Substitutions in a nanobody directed at the bacterial RNA-binding protein KhpA

The surface of KhpA covered by the nanobody had two adjoining parts. On one side, β-strands displayed isoleucine and valine side chains among several glutamates. On the other, helices presented a small hydrophobic patch and a pair of arginines. All structures and outcomes described here came from computation, and no affinity was measured.

Target sequence: MGEQSQSVDVRALIEQIAKALVDAPEEVSVEQIEGETTVFELTVAPDDLGKVIGRQGRVARALRALVGAAGIRARKRFGLEIIE

Starting nanobody sequence: EVQLLESGGGEVQPGGSLRLSCAASGFTISSNSMSWYRQAPGKQREWVSTIFASGSTAYAESVKGRFTISRDNAKNTLYLQMSSLRAEDTAVYYCAAVVYVGGGEDDETSYSKRYWGQGTLVTVKP

Backbone model:
Amino acid sequence: MGEQSQSVDVRALIEQIAKALVDAPEEVSVEQIEGETTVFELTVAPDDLGKVIGRQGRVARALRALVGAAGIRARKRFGLEIIE
Amino acid sequence: EVQLLESGGGEVQPGGSLRLSCAASGFTISSNSMSWYRQAPGKQREWVSTIFASGSTAYAESVKGRFTISRDNAKNTLYLQMSSLRAEDTAVYYCAAVVYVGGGEDDETSYSKRYWGQGTLVTVKP
């Protein structure tokens, strides 16, 4: 697994998706904190919080589902924190 | 009102030890992620360690084996035990908390805000 030439950078993927959704993409950052669970901390400008949450939370729910699925494929627990 | 107050910084010889404290108010530290960051003069602030609500911990590679993050939930206080200190550990150390602010009624739509303390200076003398 660690010797494969291809791997998905989930941190970068989350970052690109968030930048596509917000008005201030330069304020988007994602930190990856690796422990027993790997947590991705997505920070956006406060005025953009609604864009990464979405109406009725639809965007946040989708982001968390995708991150969770990526964790299953990597055989790791992944989590997402959305930070304003 | 969320407040974080660091203490325990000071001067120490190489190889020495210090224990930093961060007294938290306005939220319960056991329910949130708590972290230490540091910023050396002229450098960007860097992550040092995190303790999650679950109690699991994570460390930056540069401090593994030398620093231990812990908390006392009854005192609502976060700690960083630093040992085997080196000159490159000289920095202002910041306590940080990621605290749930709101969102939908389930955890999948929740969001948080990061709060910072004022910092405490650690100087490792040459």

Residues were numbered sequentially along each chain, without an antibody numbering scheme. In the starting model, the binder's framework Trp47 and CDR2 Phe52 rested against target Ile33, while CDR3 supplied most other contacts. Within that loop, Tyr111 lay against target Leu49, Ile53 and Ile82, Ser112 paired with the backbone of target Ile82 and Glu84, and Arg114 formed a salt bridge with target Glu41. Each trial altered the best binder so far, called the baseline, and was compared with it.

Trial 1. Changing glutamate 108 to valine in CDR3 was predicted to be helpful. Both residues packed against target Arg61 and made a backbone hydrogen bond to target Arg64. Elsewhere, binder Thr109 shifted from target Gly57 to Ile53, binder Thr50 reached target Ile33, and binder Lys113 eased away from target Glu84. The β-branched valine may have settled the loop into better hydrophobic packing. This design became the baseline.

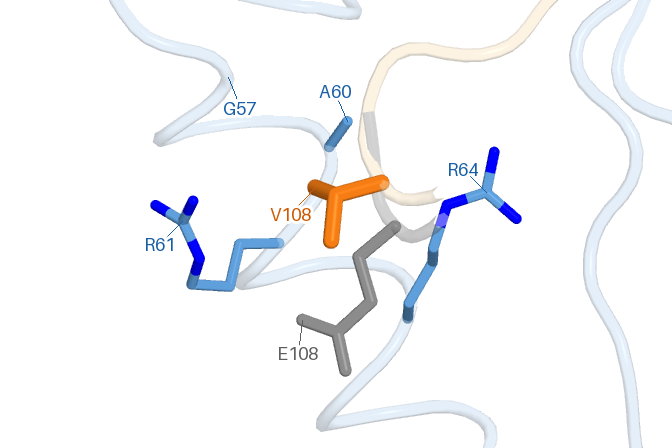
Glutamate 108 to valine near target Gly57, Ala60, Arg61 and Arg64, with the old side chain gray, the new one orange and target residues blue. In every panel, a dashed line is a polar contact in that particular model; the text counts only contacts that most of the models share.

Trial 2. With threonine 50 changed to phenylalanine in CDR2, computed binding went down. The ring contacted target Ile33, as threonine had, and binder Ser56 gained packing against target Glu36. These contacts did not explain the decline, although the ring may have crowded an isoleucine already covered by two aromatic residues. Thr50 was kept.

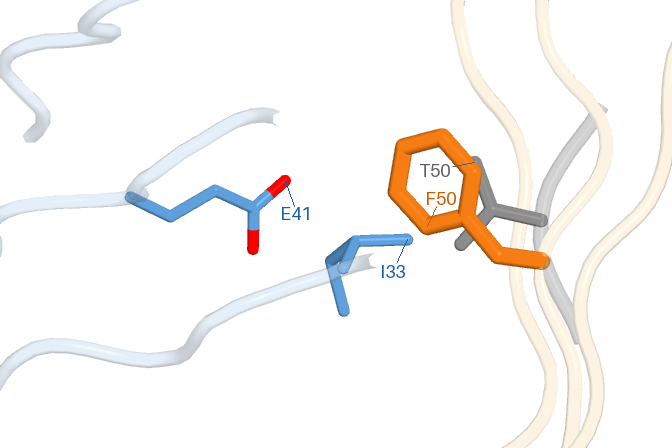
Threonine 50 to phenylalanine, with target Ile33 and Glu41.

Trial 3. The substitution of lysine 113 to leucine in CDR3 was predicted to be very harmful. Lysine had only grazed target Ile83 and Glu84, yet the variant could not be placed reliably on KhpA. Its positive charge may have complemented the acidic end of the target chain even without a salt bridge. The baseline stood.

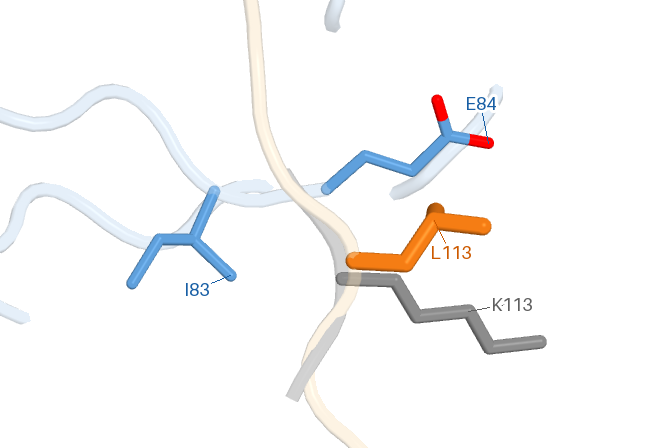
Lysine 113 to leucine, beside target Ile83 and Glu84.

Trial 4. A variant changing serine 110 to phenylalanine in CDR3 was predicted to bind worse and was set aside. The backbone hydrogen bond to target Arg64 survived, but the ring found no packing partner, and binder Thr50 lost contact with target Ile33. A large nonpolar group probably suited these charged surroundings poorly.

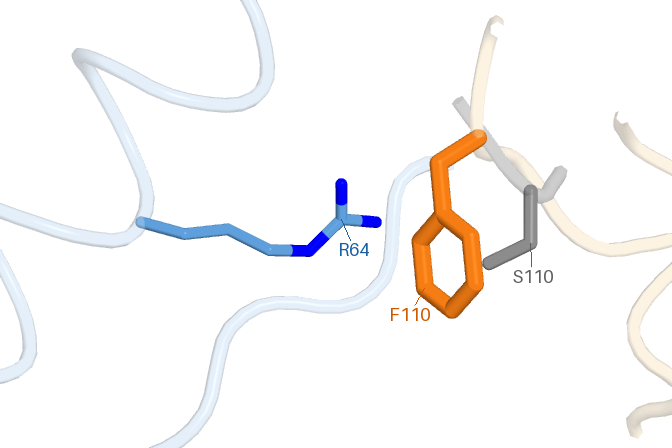
Serine 110 to phenylalanine, next to target Arg64.

Trial 5. Changing tyrosine 59 to arginine in CDR2 was predicted to be neutral. Tyrosine had only brushed target Glu34, and arginine made no persistent contact, despite a charge that could have paired with that glutamate. The position appeared peripheral, and Tyr59 was retained.

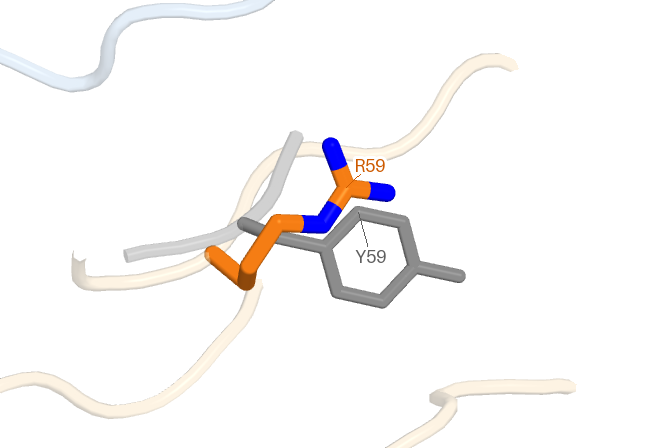
Tyrosine 59 to arginine, with no target residue near enough to be drawn.

Trial 6. The substitution of serine 110 to aspartate was predicted to be deleterious. Residue 110 kept its backbone hydrogen bond to target Arg64, but binder Val108 lost its own bond to that arginine. Aspartate formed no salt bridge in return, and its charge may have been unwelcome near target Glu81. Serine stayed in the baseline.

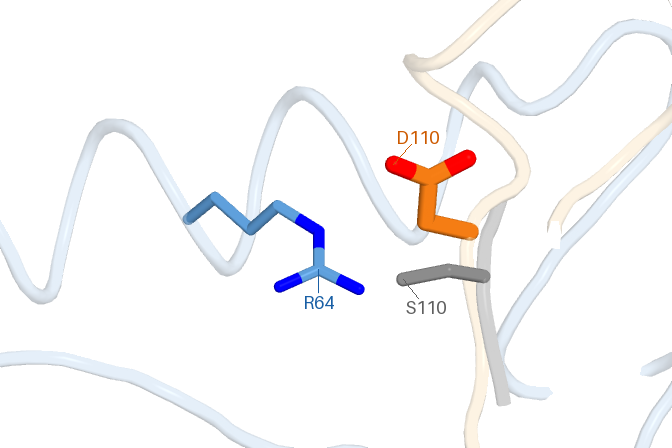
Serine 110 to aspartate, shown with target Arg64.

Trial 7. When lysine 113 was changed to tyrosine, computed binding went down sharply. Light contact with target Ile83 and Glu84 gave way to a complex with no dependable arrangement. A ring with a polar hydroxyl apparently replaced lysine no better than an aliphatic chain had, and it was discarded.

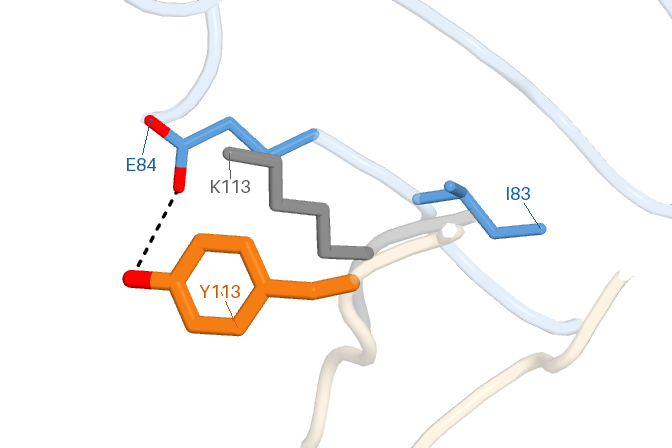
Lysine 113 to tyrosine, with target Ile83 and Glu84.

Trial 8. Changing threonine 57 to valine in CDR2 was predicted to be harmless, though without benefit. Both side chains, which are similar in shape, merely skimmed target Gly35, so the hydroxyl seemed dispensable. New packing between binder Val98 and target Glu81 brought no evident advantage, and the baseline was unchanged.

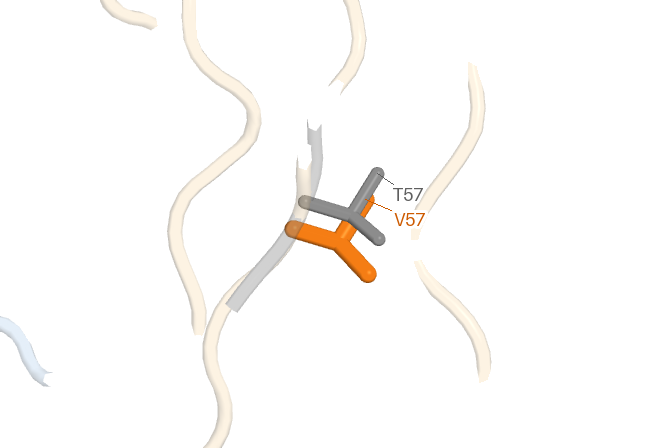
Threonine 57 to valine, with no target residue within drawing distance.

Trial 9. Two CDR3 substitutions, valine 98 to tyrosine and valine 108 to tyrosine, were together predicted to be harmful. Both kept their earlier contacts, with Tyr98 adding target Glu41 and Tyr108 adding target Gly57. However, binder Arg114 exchanged its salt bridge with target Glu41 for a hydrogen bond to target Thr43. Binder Ser112 also lost its bond to target Glu81, and binder Thr50 left target Ile33. The added bulk may have displaced useful polar interactions, but neither substitution could be blamed alone. Both valines were kept.

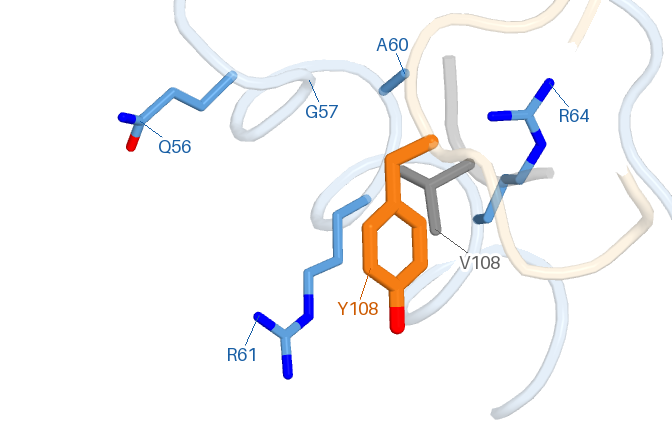
Valine 108 to tyrosine, among target Gln56, Gly57, Ala60, Arg61 and Arg64.

Trial 10. A design combining phenylalanine 52 to tyrosine in CDR2 with tyrosine 111 to leucine in CDR3 was predicted to bind far worse. In the baseline, Phe52 covered target Ile33 and Val39, and Tyr111 lay against target Leu49, Ile82 and Glu84. The variant yielded no trustworthy binding geometry and was dropped. Because two hydrophobic contacts had been altered at once, their effects could not be separated.

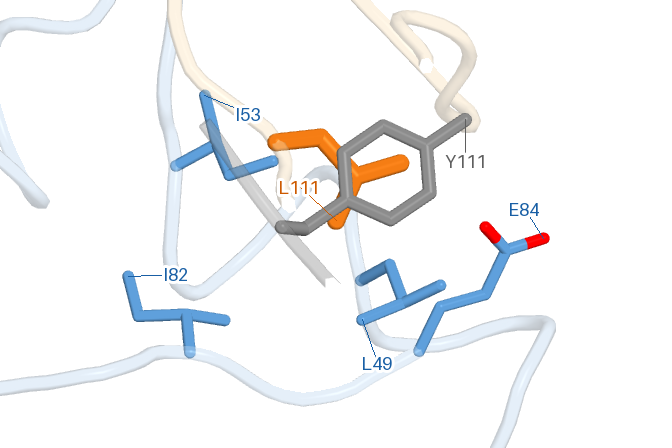
Tyrosine 111 to leucine, with target Leu49, Ile53, Ile82 and Glu84.

Trial 11. Changing lysine 113 to asparagine was predicted to be strongly deleterious. Without the lysine beside target Ile83 and Glu84, the binder's placement again became uncertain. Aliphatic, aromatic and small polar replacements had now fared alike, suggesting a need for lysine's charge or its influence on loop shape, since its slight contacts could not explain the losses. Lys113 remained.

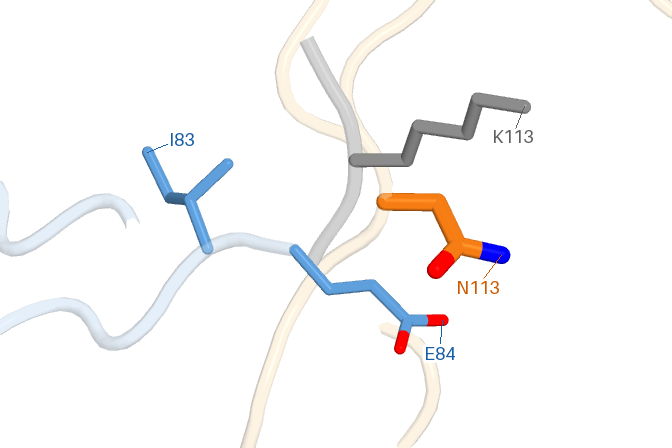
Lysine 113 to asparagine, near target Ile83 and Glu84.

Trial 12. Computed binding fell steeply on changing tyrosine 111 to arginine. The ring had packed against target Leu49, Ile82 and Glu84, whereas no convincing complex emerged with arginine. A flexible, charged side chain was probably costly to bury against leucine and isoleucine, and it was not adopted.

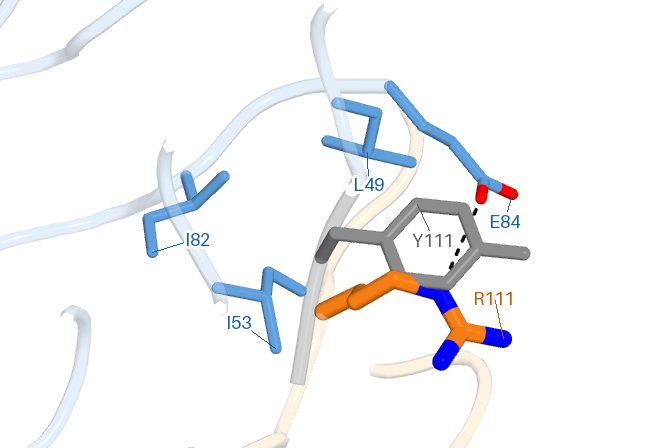
Tyrosine 111 to arginine, beside target Leu49, Ile53, Ile82 and Glu84.

Trial 13. The substitution of serine 112 to leucine in CDR3 was predicted to be severely harmful. Serine had hydrogen-bonded to target Glu81 while its backbone paired with target Ile82 and Glu84, much like an added β-strand. The leucine variant had no well-defined position on the target. Leucine lacks a hydroxyl and may also have been too large to let the backbones meet. Ser112 was retained.

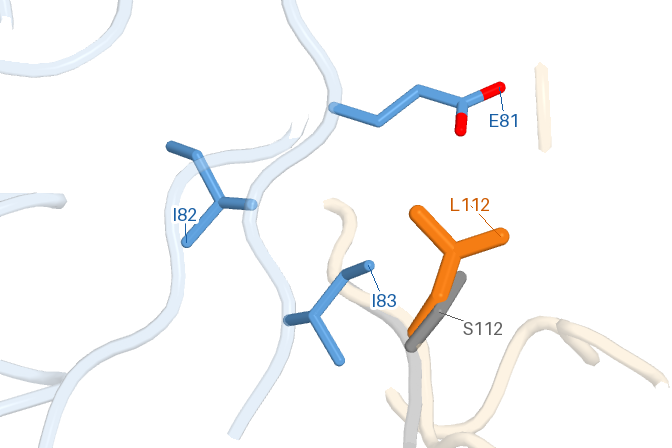
Serine 112 to leucine, alongside target Glu81, Ile82 and Ile83.

Trial 14. After serine 56 was changed to tryptophan in CDR2, the nanobody was predicted to bind worse. Serine had scarcely reached target Glu36, whereas tryptophan lay against both Gly35 and Glu36 in that target loop. Meanwhile, binder Phe52 lost contact with target Val39. Packing on an exposed loop seemed a poor exchange for hydrophobic contact with the strand, and the baseline stood.

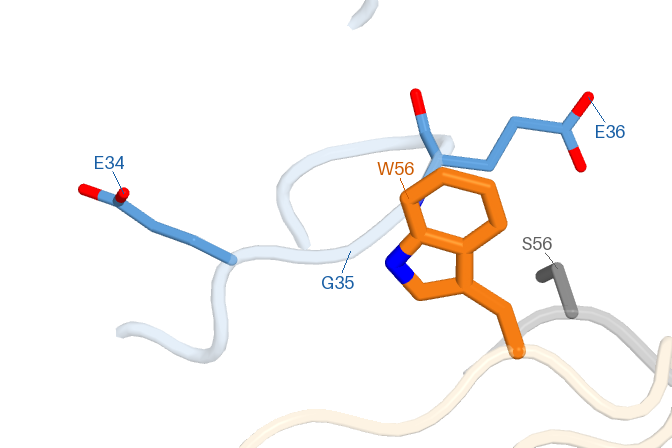
Serine 56 to tryptophan, with target Glu34, Gly35 and Glu36.

Trial 15. Changing valine 108 to tryptophan together with threonine 109 to leucine in CDR3 was predicted to be deleterious. Trp108 packed against target Gln56 and Gly57, giving up the contact with target Arg61 and the backbone bond to target Arg64. Leu109 hardly met target Ile53, where threonine had packed. The larger pair probably shifted the loop along the helices, and closer contact between binder Lys113 and target Glu84 did not compensate. Neither substitution was kept.

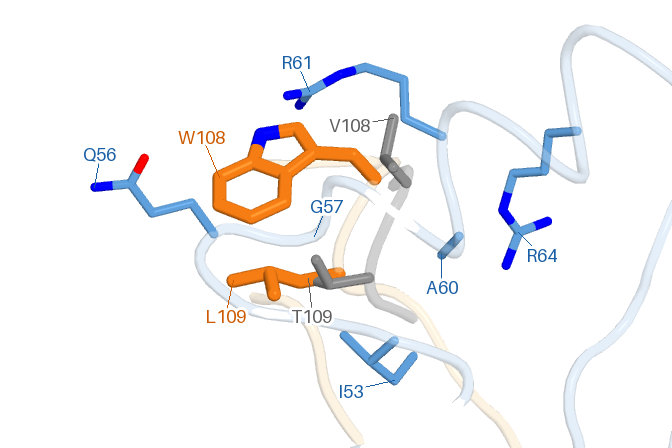
Valine 108 to tryptophan and threonine 109 to leucine, near target Ile53, Gln56, Gly57, Arg61 and Arg64.

Trial 16. The substitution of tyrosine 111 to isoleucine lowered computed binding. Isoleucine still reached target Leu49 and Glu84 but missed Ile82. Binder Arg114 also lost its packing against target Ile83, although binder Lys113 gained some against target Glu84. A shorter hydrophobic residue seemed to fill only part of the ring's space, so tyrosine stayed.

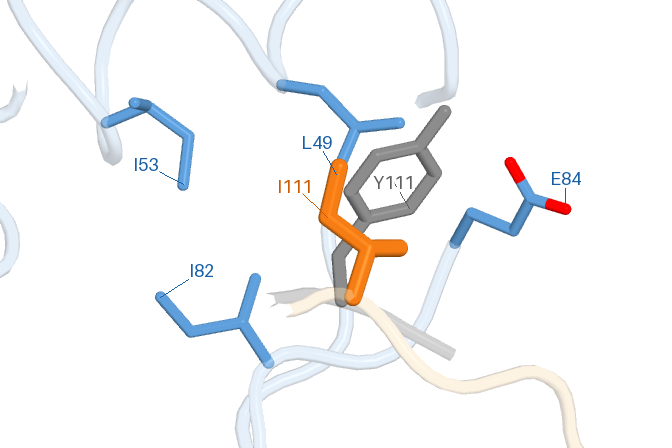
Tyrosine 111 to isoleucine, among target Leu49, Ile53, Ile82 and Glu84.

Trial 17. A design combining phenylalanine 52 to tryptophan with serine 110 to arginine was predicted to bind far better. Trp52 covered target Ile33 and Val39 with a larger ring. Arg110 kept the backbone bond to target Arg64 and added a salt bridge with target Glu81, although it brought a like charge close to Arg64. Binder framework Tyr37 gained packing and a hydrogen bond with target Glu31, while binder Thr50 lost target Ile33. Broader hydrophobic cover and the new charge pair may both have contributed, but neither substitution was tested alone. Both entered the baseline.

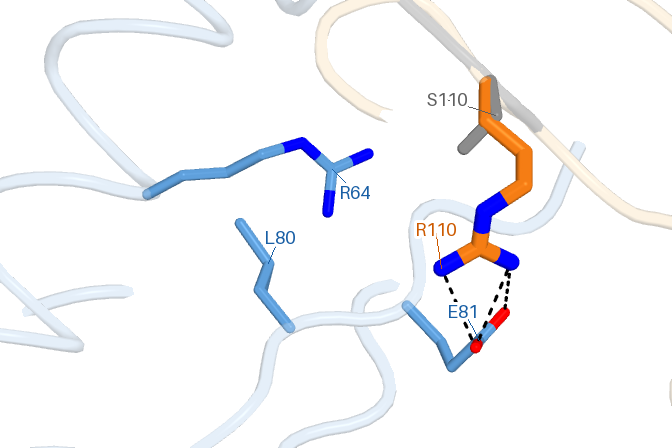
Serine 110 to arginine, with target Arg64, Leu80 and Glu81.

Trial 18. Changing arginine 114 to lysine in CDR3 was predicted to be beneficial. Arginine had paired with target Glu41 and packed against target Ile83. Lysine gave up that packing but formed salt bridges with both Glu31 and Glu41 of the target. Its compact ammonium group may have fitted better between the two carboxylates. Lys114 was carried forward.

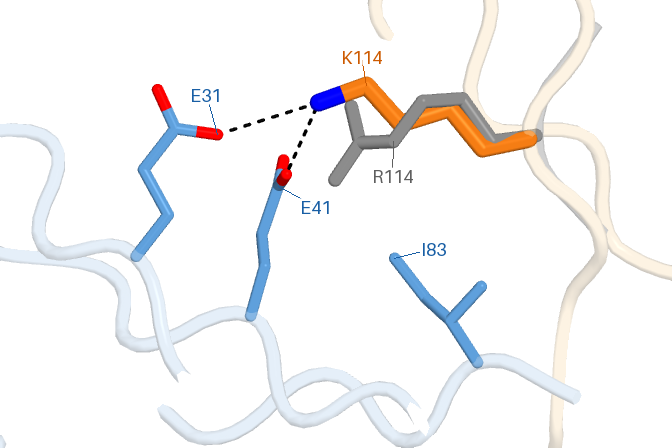
Arginine 114 to lysine, near target Glu31, Glu41 and Ile83.

Trial 19. The substitution of tyrosine 111 to phenylalanine was predicted to be neutral. Phenylalanine preserved the contacts with target Leu49, Ile82 and Glu84, and binder Lys113 gained packing against that same glutamate. Taken with the earlier replacements, this suggested that the aromatic ring mattered much more than the hydroxyl. The baseline kept Tyr111.

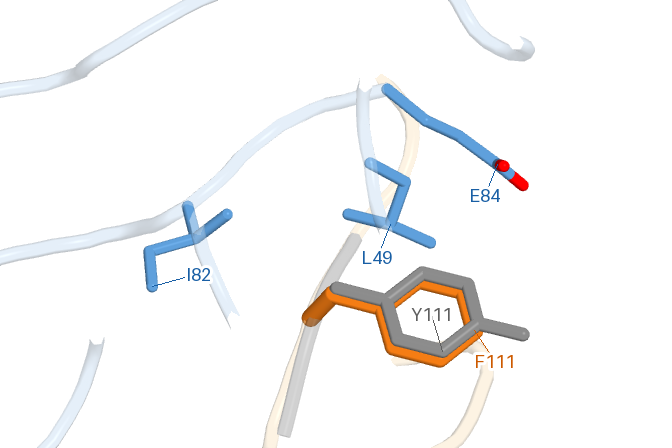
Tyrosine 111 to phenylalanine, beside target Leu49, Ile82 and Glu84.

The best design overall came from trial 18 and carried four substitutions: phenylalanine 52 to tryptophan, glutamate 108 to valine, serine 110 to arginine and arginine 114 to lysine. It was predicted to bind far better than the starting nanobody, and its interface was modelled with confidence.

Final nanobody sequence: EVQLLESGGGEVQPGGSLRLSCAASGFTISSNSMSWYRQAPGKQREWVSTIWASGSTAYAESVKGRFTISRDNAKNTLYLQMSSLRAEDTAVYYCAAVVYVGGGEDDVTRYSKKYWGQGTLVTVKP

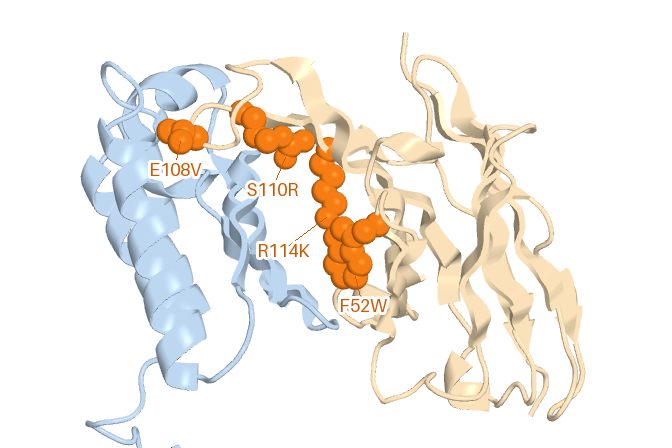
The whole final complex, with the target pale blue, the binder pale orange and the side chains that differ from the start shown as orange spheres.

Against KhpA, the predictions favored a binder whose CDR3 ran along the target's last strand, with positions 111 to 113 especially sensitive to change. They favored an aromatic ring at 111, either tyrosine or phenylalanine, against target Leu49 and Ile82, and serine at 112, where the backbones paired. Positive side chains suited the surrounding acidic surface: lysine at 113 near target Glu84, despite its slight contact, and lysine at 114 between target Glu31 and Glu41. Arginine at 110, reaching target Glu81, was favored jointly with tryptophan at 52 over target Ile33 and Val39. Binder Tyr37, Trp47 and Val98 completed the cover of the strands, while the compact Val108 and Thr109 lay against the helices, where the loop's backbone bonded to target Arg64.

The predictions disfavored every uncharged replacement tried at binder position 113, as well as leucine at 112, non-aromatic residues at 111, and phenylalanine or aspartate at 110. They also disfavored large rings at 50 and 56 and the paired enlargements of 108 with 98 or 109, while the substitutions at 57 and 59 made little difference. In general, they favored keeping the backbone hydrogen bonds and matching the target's glutamates over adding bulk at the expense of existing contacts.